# Stepwise changes to a minibinder against a Filomicrobium histidine kinase

Target, a histidine kinase from Filomicrobium (possibly a single domain): MSPLDDTPSPAIDLAFLQRYTLGDADLQKEILELFAAQLETSLGKLKSAETAQEWLRAAHTLKGSARTVGAGSLADSAQAAESISDPSDPDSRHKAFVVIEREAQAVAAFLSAHRP

Starting binder: SIENLLRRLDERGYEVVILVPAEENGEDVWKLVVIVEVDGIERFVLFIVNEEKVTVGAGAKNMSEEKKREFEELFESML

Predicted starting complex, target first:
Amino acid sequence: MSPLDDTPSPAIDLAFLQRYTLGDADLQKEILELFAAQLETSLGKLKSAETAQEWLRAAHTLKGSARTVGAGSLADSAQAAESISDPSDPDSRHKAFVVIEREAQAVAAFLSAHRP
Amino acid sequence: SIENLLRRLDERGYEVVILVPAEENGEDVWKLVVIVEVDGIERFVLFIVNEEKVTVGAGAKNMSEEKKREFEELFESML
């Protein structure tokens, strides 16, 4: 018995990637591997940001790359981080970073489950 | 230079969505994924870039060799 619209959204929309890679599975696999590497870099930049400018630039970049690979929930958390009211405040940045890190963990788990 | 390529891609309206340092055959390269339009369809294309060359990545089965060289030559001119 299945409740209506209770299906969780996947961390990455693979159908989206398939459309924009035109069904090229080798390209899709390489894009996902490159995204995983770039995600680690982006998280490091967000964690180490010391100014509003550093934070906003890193959040904007993460939002764009996450949208590209179909990581919609991660992209939403990056957009929220980009839109916080006081990006110069370390506590405000930290609260937003915790959300991003949780979504990034979901992406990492998804990637692990979809690699034999 | 990769910096010049990225600046000129932005000026021309190309969206670079992934940029990662990598190694191919013992040589340092950049891997970048760019949104391009081919035959009226926006798609992702992987480019492998060093100081002198731009090469379309191995996974681009749905792009003619002629179109691949067209992008390679264009982007090489921006280095």

All structures and shifts in binding described here were computed, and none was checked by experiment.

## Design 1: F44L and E65K

With F44L and E65K, the binder's predicted hold on the target was stronger, and both changes were kept. On binder strand 3, Leu44 preserved the backbone hydrogen bond to target Tyr20 and the packing against target Tyr20, Ile31 and Thr68, losing only Leu17. An aromatic ring thus appeared unnecessary here. Position 65, in binder helix 2, made no lasting contact in either form.

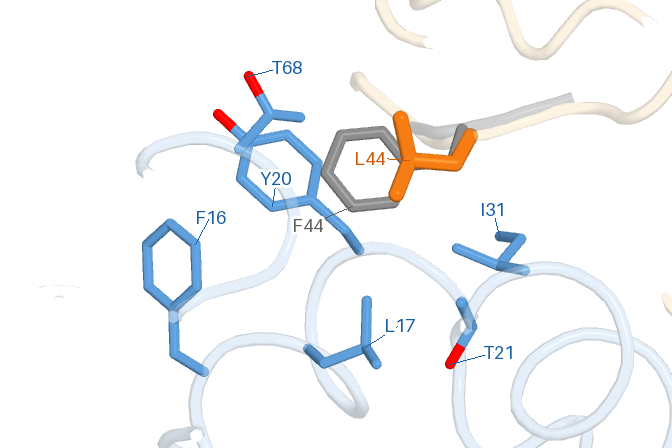
F44L near target Leu17, Tyr20, Ile31 and Thr68, with the old side chain gray, the new one orange and target residues blue. Throughout, dashed lines are the polar contacts of just the one model drawn; some don't hold up in repeat predictions, and the text doesn't count them.

## Design 2: V17T, L19M and A60S

For V17T, L19M and A60S together, predicted binding improved, making this the parent. On binder strand 1, Thr17 offered a hydroxyl in a valine-like shape and hydrogen-bonded to target Thr68, a plausible source of the gain. Packing against target Ser65 passed from binder position 17 to Ile18. Binder Met19 retained the backbone hydrogen bond to target Gln38, whereas loop residue Ser60 lost alanine's bond to target Asp24.

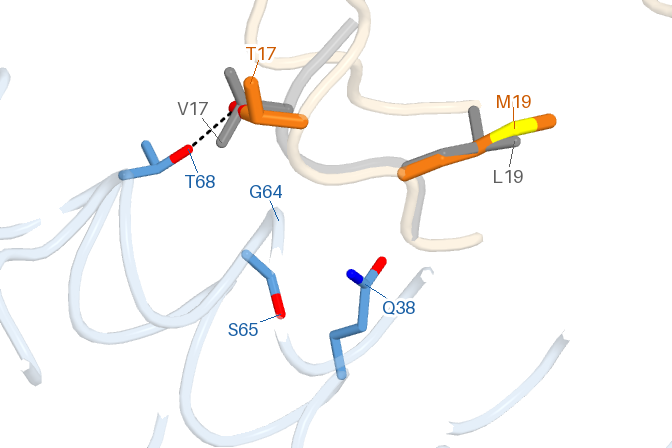
V17T and L19M beside target Gln38, Ser65 and Thr68.

## Design 3: R43Q and T55E

In terms of predicted binding, R43Q with T55E was neither a gain nor a loss, so the parent was retained. Binder Gln43 lay against target Leu22 as arginine had, suggesting that this contact needed no positive charge. Position 55, on binder strand 4, stayed clear of the target.

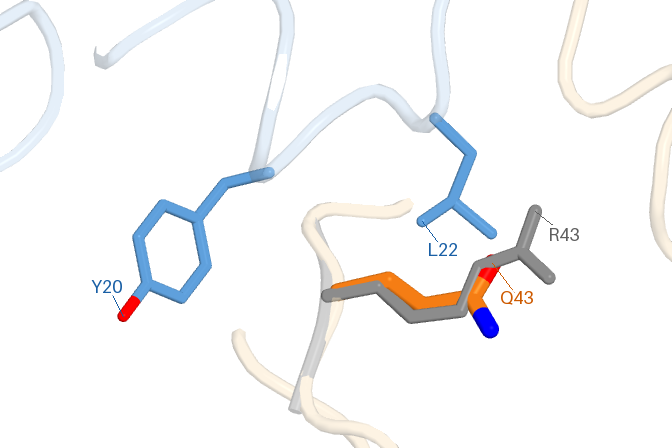
R43Q beside target Tyr20 and Leu22.

## Design 4: V20L and G59N

In the modelled complex, the V20L/G59N variant bound less favorably than the parent and was set aside. Binder Leu20 reached beyond target Leu34 to Ala37 and Gln38. In a binder loop, Asn59 met target Asp26 and Leu27 and hydrogen-bonded to Glu30, where glycine had made little contact. These added contacts did not explain the loss.

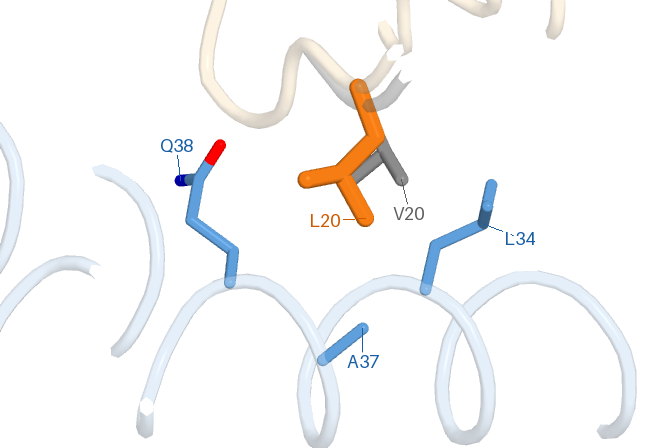
V20L beside target Leu34, Ala37 and Gln38.

## Design 5: L5M, Y14F, I35P and R43Q

With L5M, Y14F, I35P and R43Q, the computed hold on the target was stronger, and this design became the parent. Binder positions 5 (helix 1), 14 (a loop) and 35 (strand 2) had no persistent target contact before or after. Binder Gln43 still met target Leu22, and binder Glu42 newly packed against target Tyr20. Since R43Q had been part of a neutral pair, the other changes may have helped indirectly through the binder's fold.

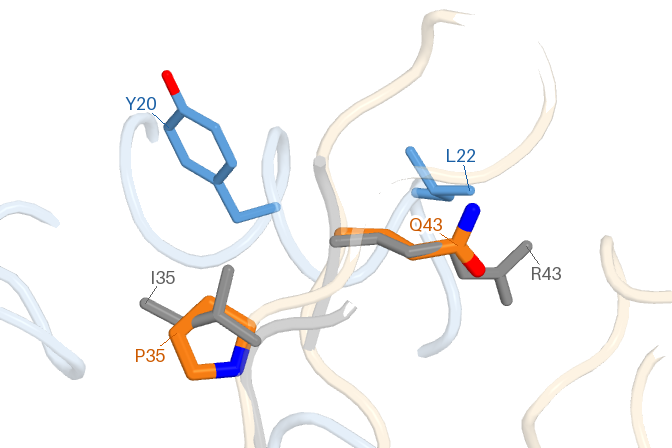
R43Q and I35P with target Tyr20 and Leu22.

## Design 6: V20A, E42D, Q43H and N62D

For V20A, E42D, Q43H and N62D, predicted binding deteriorated sharply, and the parent stood. The shorter binder Ala20 lost target Gln38 and only grazed Leu34. Binder loop residue Asp62, lacking asparagine's amide donor, lost the hydrogen bond to the target Leu22 backbone. Either loss could have mattered, while binder Asp42 and His43 kept their respective target partners, Tyr20 and Leu22.

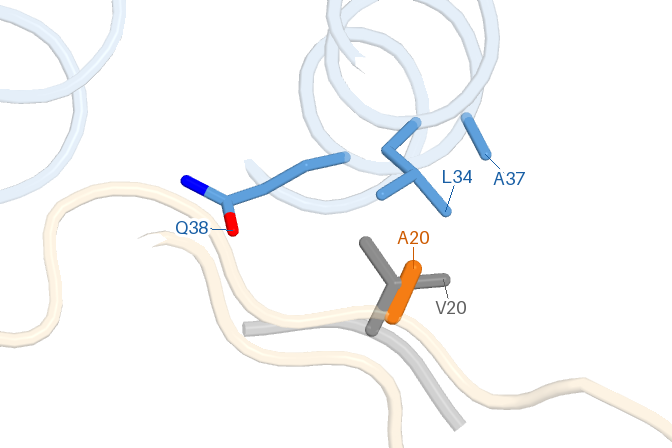
V20A beside target Leu34, Ala37 and Gln38.

## Design 7: I18P, K31A and L46R

The combination of I18P, K31A and L46R was a large step backward in predicted binding and was discarded. Binder Ile18 had covered target Leu34, Phe35 and Ser65; proline, which suits strands poorly, met Thr61 instead. Binder Ala31, on strand 2, gave up the salt bridge to target Glu30. Binder Arg46, on strand 3, formed a replacement, but this evidently did not compensate.

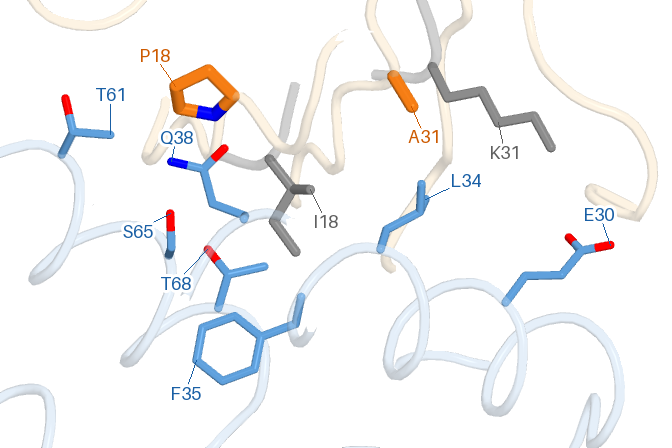
I18P and K31A with target Glu30, Leu34, Phe35 and Ser65.

## Design 8: V33F and L46Y

The V33F/L46Y variant was modelled to bind far less favorably than the parent and was dropped. On binder strand 2, Val33 had touched only target Ile31, whereas phenylalanine also reached Leu27, Glu30 and Leu34. Binder Tyr46 added a hydrogen bond to target Glu30, but binder Val20 lost target Gln38. Two new rings may have crowded the sheet against the target helix.

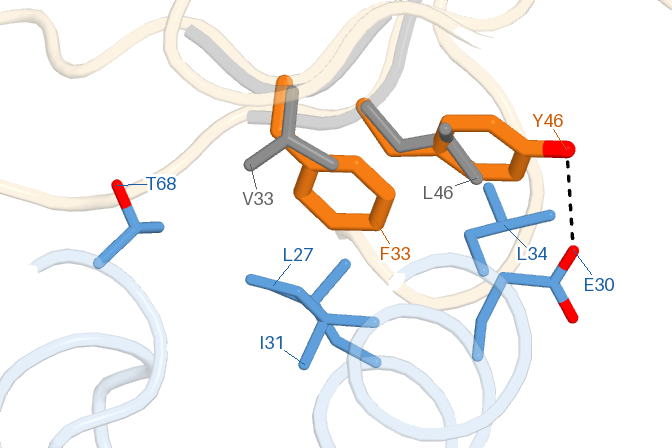
V33F and L46Y facing target Leu27, Glu30, Ile31 and Leu34.

## Design 9: K31R and V33T

With K31R and V33T, the predicted hold was much weaker, and neither change was kept. Binder Arg31 reproduced lysine's salt bridge to target Glu30 and its packing on Leu34. Binder Thr33, however, largely lost valine's contact with target Ile31. A hydroxyl was probably a poor match for this hydrophobic surface.

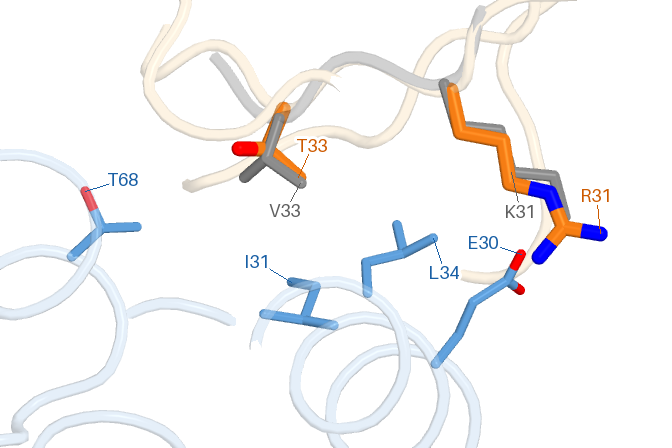
K31R and V33T facing target Glu30, Ile31 and Leu34.

## Design 10: V20A, E42K, L44Y and L46F

For V20A, E42K, L44Y and L46F, computed binding deteriorated, leaving the parent in place. Binder Tyr44 reached target Leu17 and hydrogen-bonded to the Thr68 backbone, binder Phe46 added target Leu27 and Leu34, and binder Lys42 stayed on target Tyr20. However, binder Ala20 lost target Gln38, and the salt bridge from binder Lys31 to target Glu30 disappeared. These losses may have outweighed the extra aromatic packing.

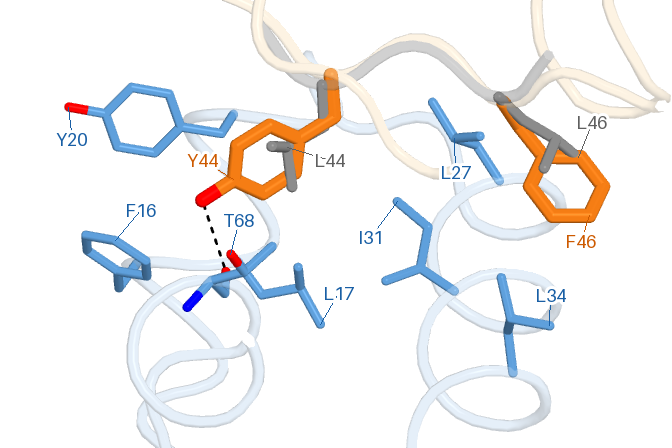
L44Y and L46F among target Leu17, Tyr20, Leu27, Leu34 and Thr68.

## Design 11: I18K, M19T and V20A

In terms of predicted binding, I18K, M19T and V20A fell far below the parent and were rejected. Binder Lys18 left target Leu34, Phe35 and Ser65 and merely brushed Gln38. Binder Thr19 touched target Leu34 but lost the backbone bond to Gln38, Ala20 made no stable contact, and binder Thr17 separated from target Thr68. Strand 1 largely disengaged, plausibly because a charge had replaced a hydrophobic anchor while its neighbors shrank.

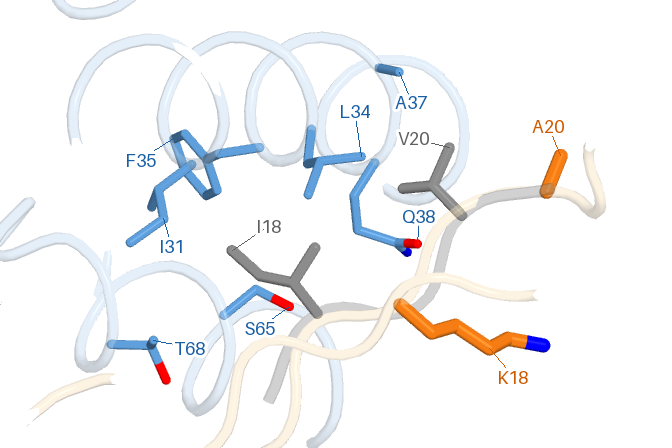
I18K and V20A near target Leu34, Phe35, Gln38 and Ser65.

## Design 12: K31F and L44H

The K31F/L44H variant was computed to bind far less favorably than the parent and was abandoned. It could not be placed reliably on the target, so its contacts were unknown. Phenylalanine could not have supplied binder Lys31's salt bridge to target Glu30, and polar histidine may have suited target Tyr20 and Ile31 less well than leucine.

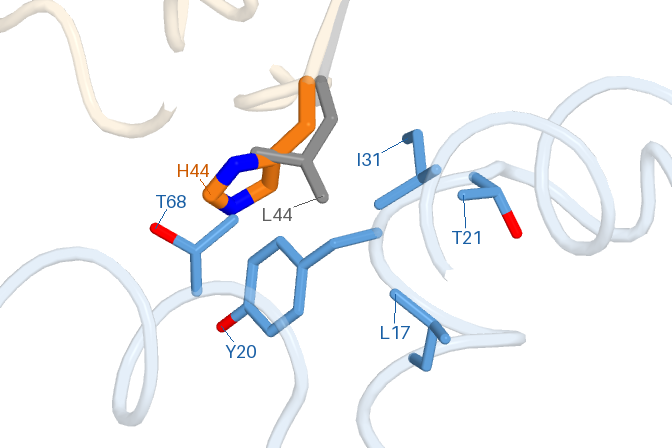
L44H, laid onto the parent's pose, near target Leu17, Tyr20, Ile31 and Thr68.

## Design 13: K31R, I41V and Q43A

With K31R, I41V and Q43A, the expected hold was weaker, and the parent remained. Binder Arg31 again paired with target Glu30. On binder strand 3, Ala43 still touched target Leu22, but Val41 scarcely reached it, unlike isoleucine. Thinner coverage of that leucine was one possible cause, although a cost from arginine could not be excluded.

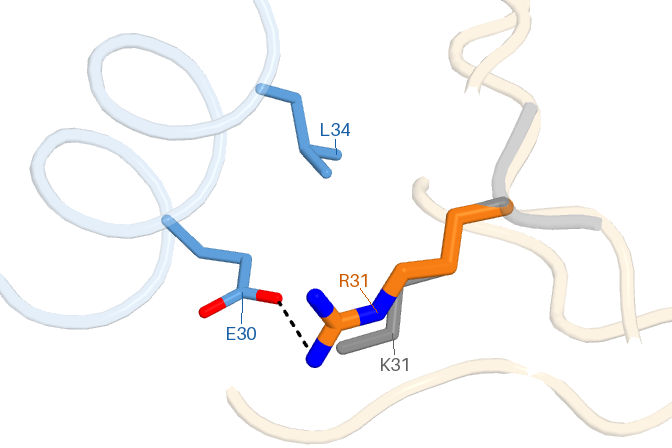
K31R beside target Glu30 and Leu34.

## Design 14: V20L and G59Y

For V20L with G59Y, predicted binding deteriorated greatly, and the pair was not retained. Binder Leu20 added target Ala37, while binder Tyr59, like glycine, hardly met target Asp24 or Leu27. The contacts offered no clear explanation. As in design 4, leucine's bulk or the loss of a flexible loop glycine could have been responsible.

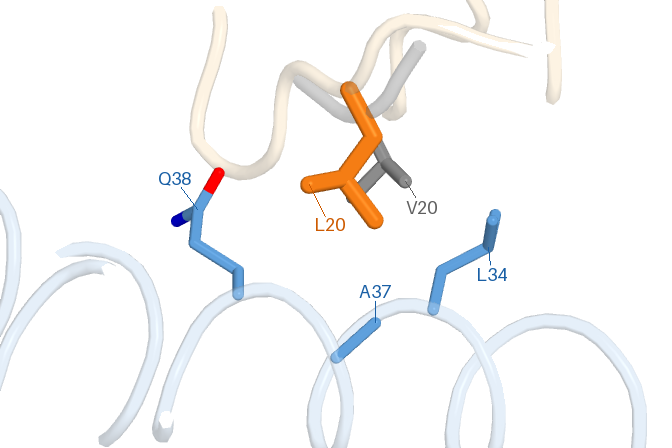
V20L next to target Leu34, Ala37 and Gln38.

## Design 15: I18E, L46D and K61R

Together, I18E, L46D and K61R marked a large decline in predicted binding and were discarded. No dependable pose emerged. In the parent's arrangement, binder Glu18 would have put a charge against target Leu34 and Phe35, and binder Asp46 would have faced the like charge of target Glu30. Binder Arg61 conserved the positive charge that had lain against target Asp24.

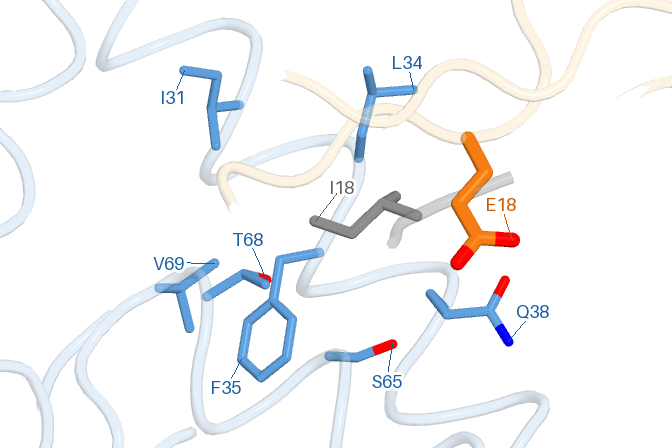
I18E near target Ile31, Leu34, Phe35 and Ser65.

## Design 16: I18T, E42F and K61Y

In the modelled complex, the I18T/E42F/K61Y variant bound less favorably than the parent and was not adopted. Binder Thr18 kept target Leu34 and gained Gln38 but lost Phe35 and Ser65, consistent with a need for a larger nonpolar side chain. Binder Phe42 remained on target Tyr20. Binder Tyr61 moved from target Asp24 to Leu27, while binder Ser60 took up hydrogen bonds to Asp24.

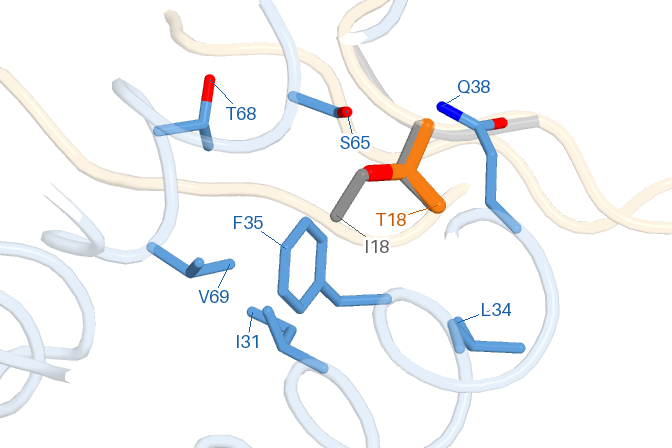
I18T near target Leu34, Phe35, Gln38 and Ser65.

## Design 17: K31E, Q43N, L46K and K61I

With K31E, Q43N, L46K and K61I, the predicted hold was far weaker, and the parent was kept. Binder Glu31 still touched target Leu34 but lost the salt bridge, probably placing a repulsive charge near target Glu30. Binder Lys46 bridged to Glu30 instead, without rescuing the design. Binder Asn43 stayed on target Leu22, and binder Ile61 traded packing on target Asp24 for a backbone hydrogen bond.

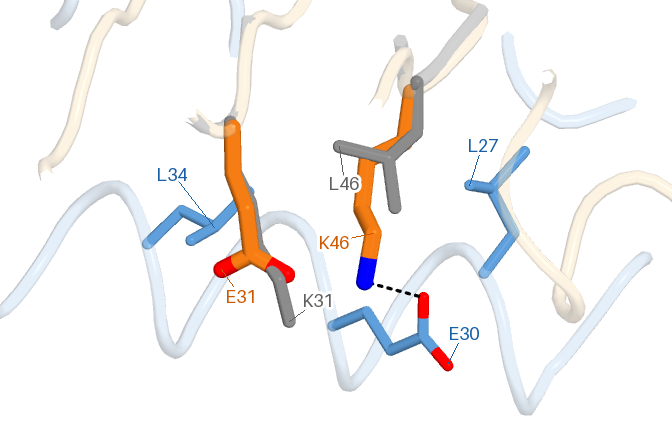
L46K and K31E facing target Leu27, Glu30 and Leu34.

## What the predictions favored

Design 5 was the best overall, with a confidently modelled interface and far better predicted binding than the starting binder. It carried L5M, Y14F, V17T, L19M, I35P, R43Q, F44L, A60S and E65K.

Final binder: SIENMLRRLDERGFEVTIMVPAEENGEDVWKLVVPVEVDGIEQLVLFIVNEEKVTVGAGSKNMSKEKKREFEELFESML

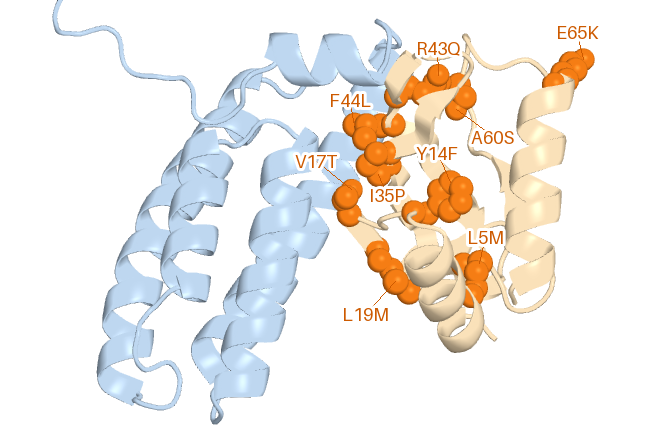
The final complex, with the target pale blue, the binder pale orange and side chains differing from the start shown as orange spheres.

Because changes always came in groups, individual preferences remained inferences. The predictions favored a sheet bearing medium-sized aliphatic side chains: binder Ile18 on target Leu34 and Phe35, Val20 on Leu34, Val33 on Ile31, Ile41 on Leu22, and Leu44 on Tyr20 and Ile31. Polar links complemented this packing, from binder Thr17 to target Thr68, Lys31 to Glu30, and Asn62 to the Leu22 backbone, with main-chain hydrogen bonds from binder positions 19 and 44 to target Gln38 and Tyr20.

The predictions disfavored designs that put proline or polar residues at binder position 18, resized Val20, replaced Val33 or Gly59, or introduced acids near target Glu30. Designs that exchanged binder Leu46 for an aromatic or charged residue also fared worse, even when it gained contacts. Overall, they favored compact hydrophobic packing, with lysine at binder position 31, over added bulk.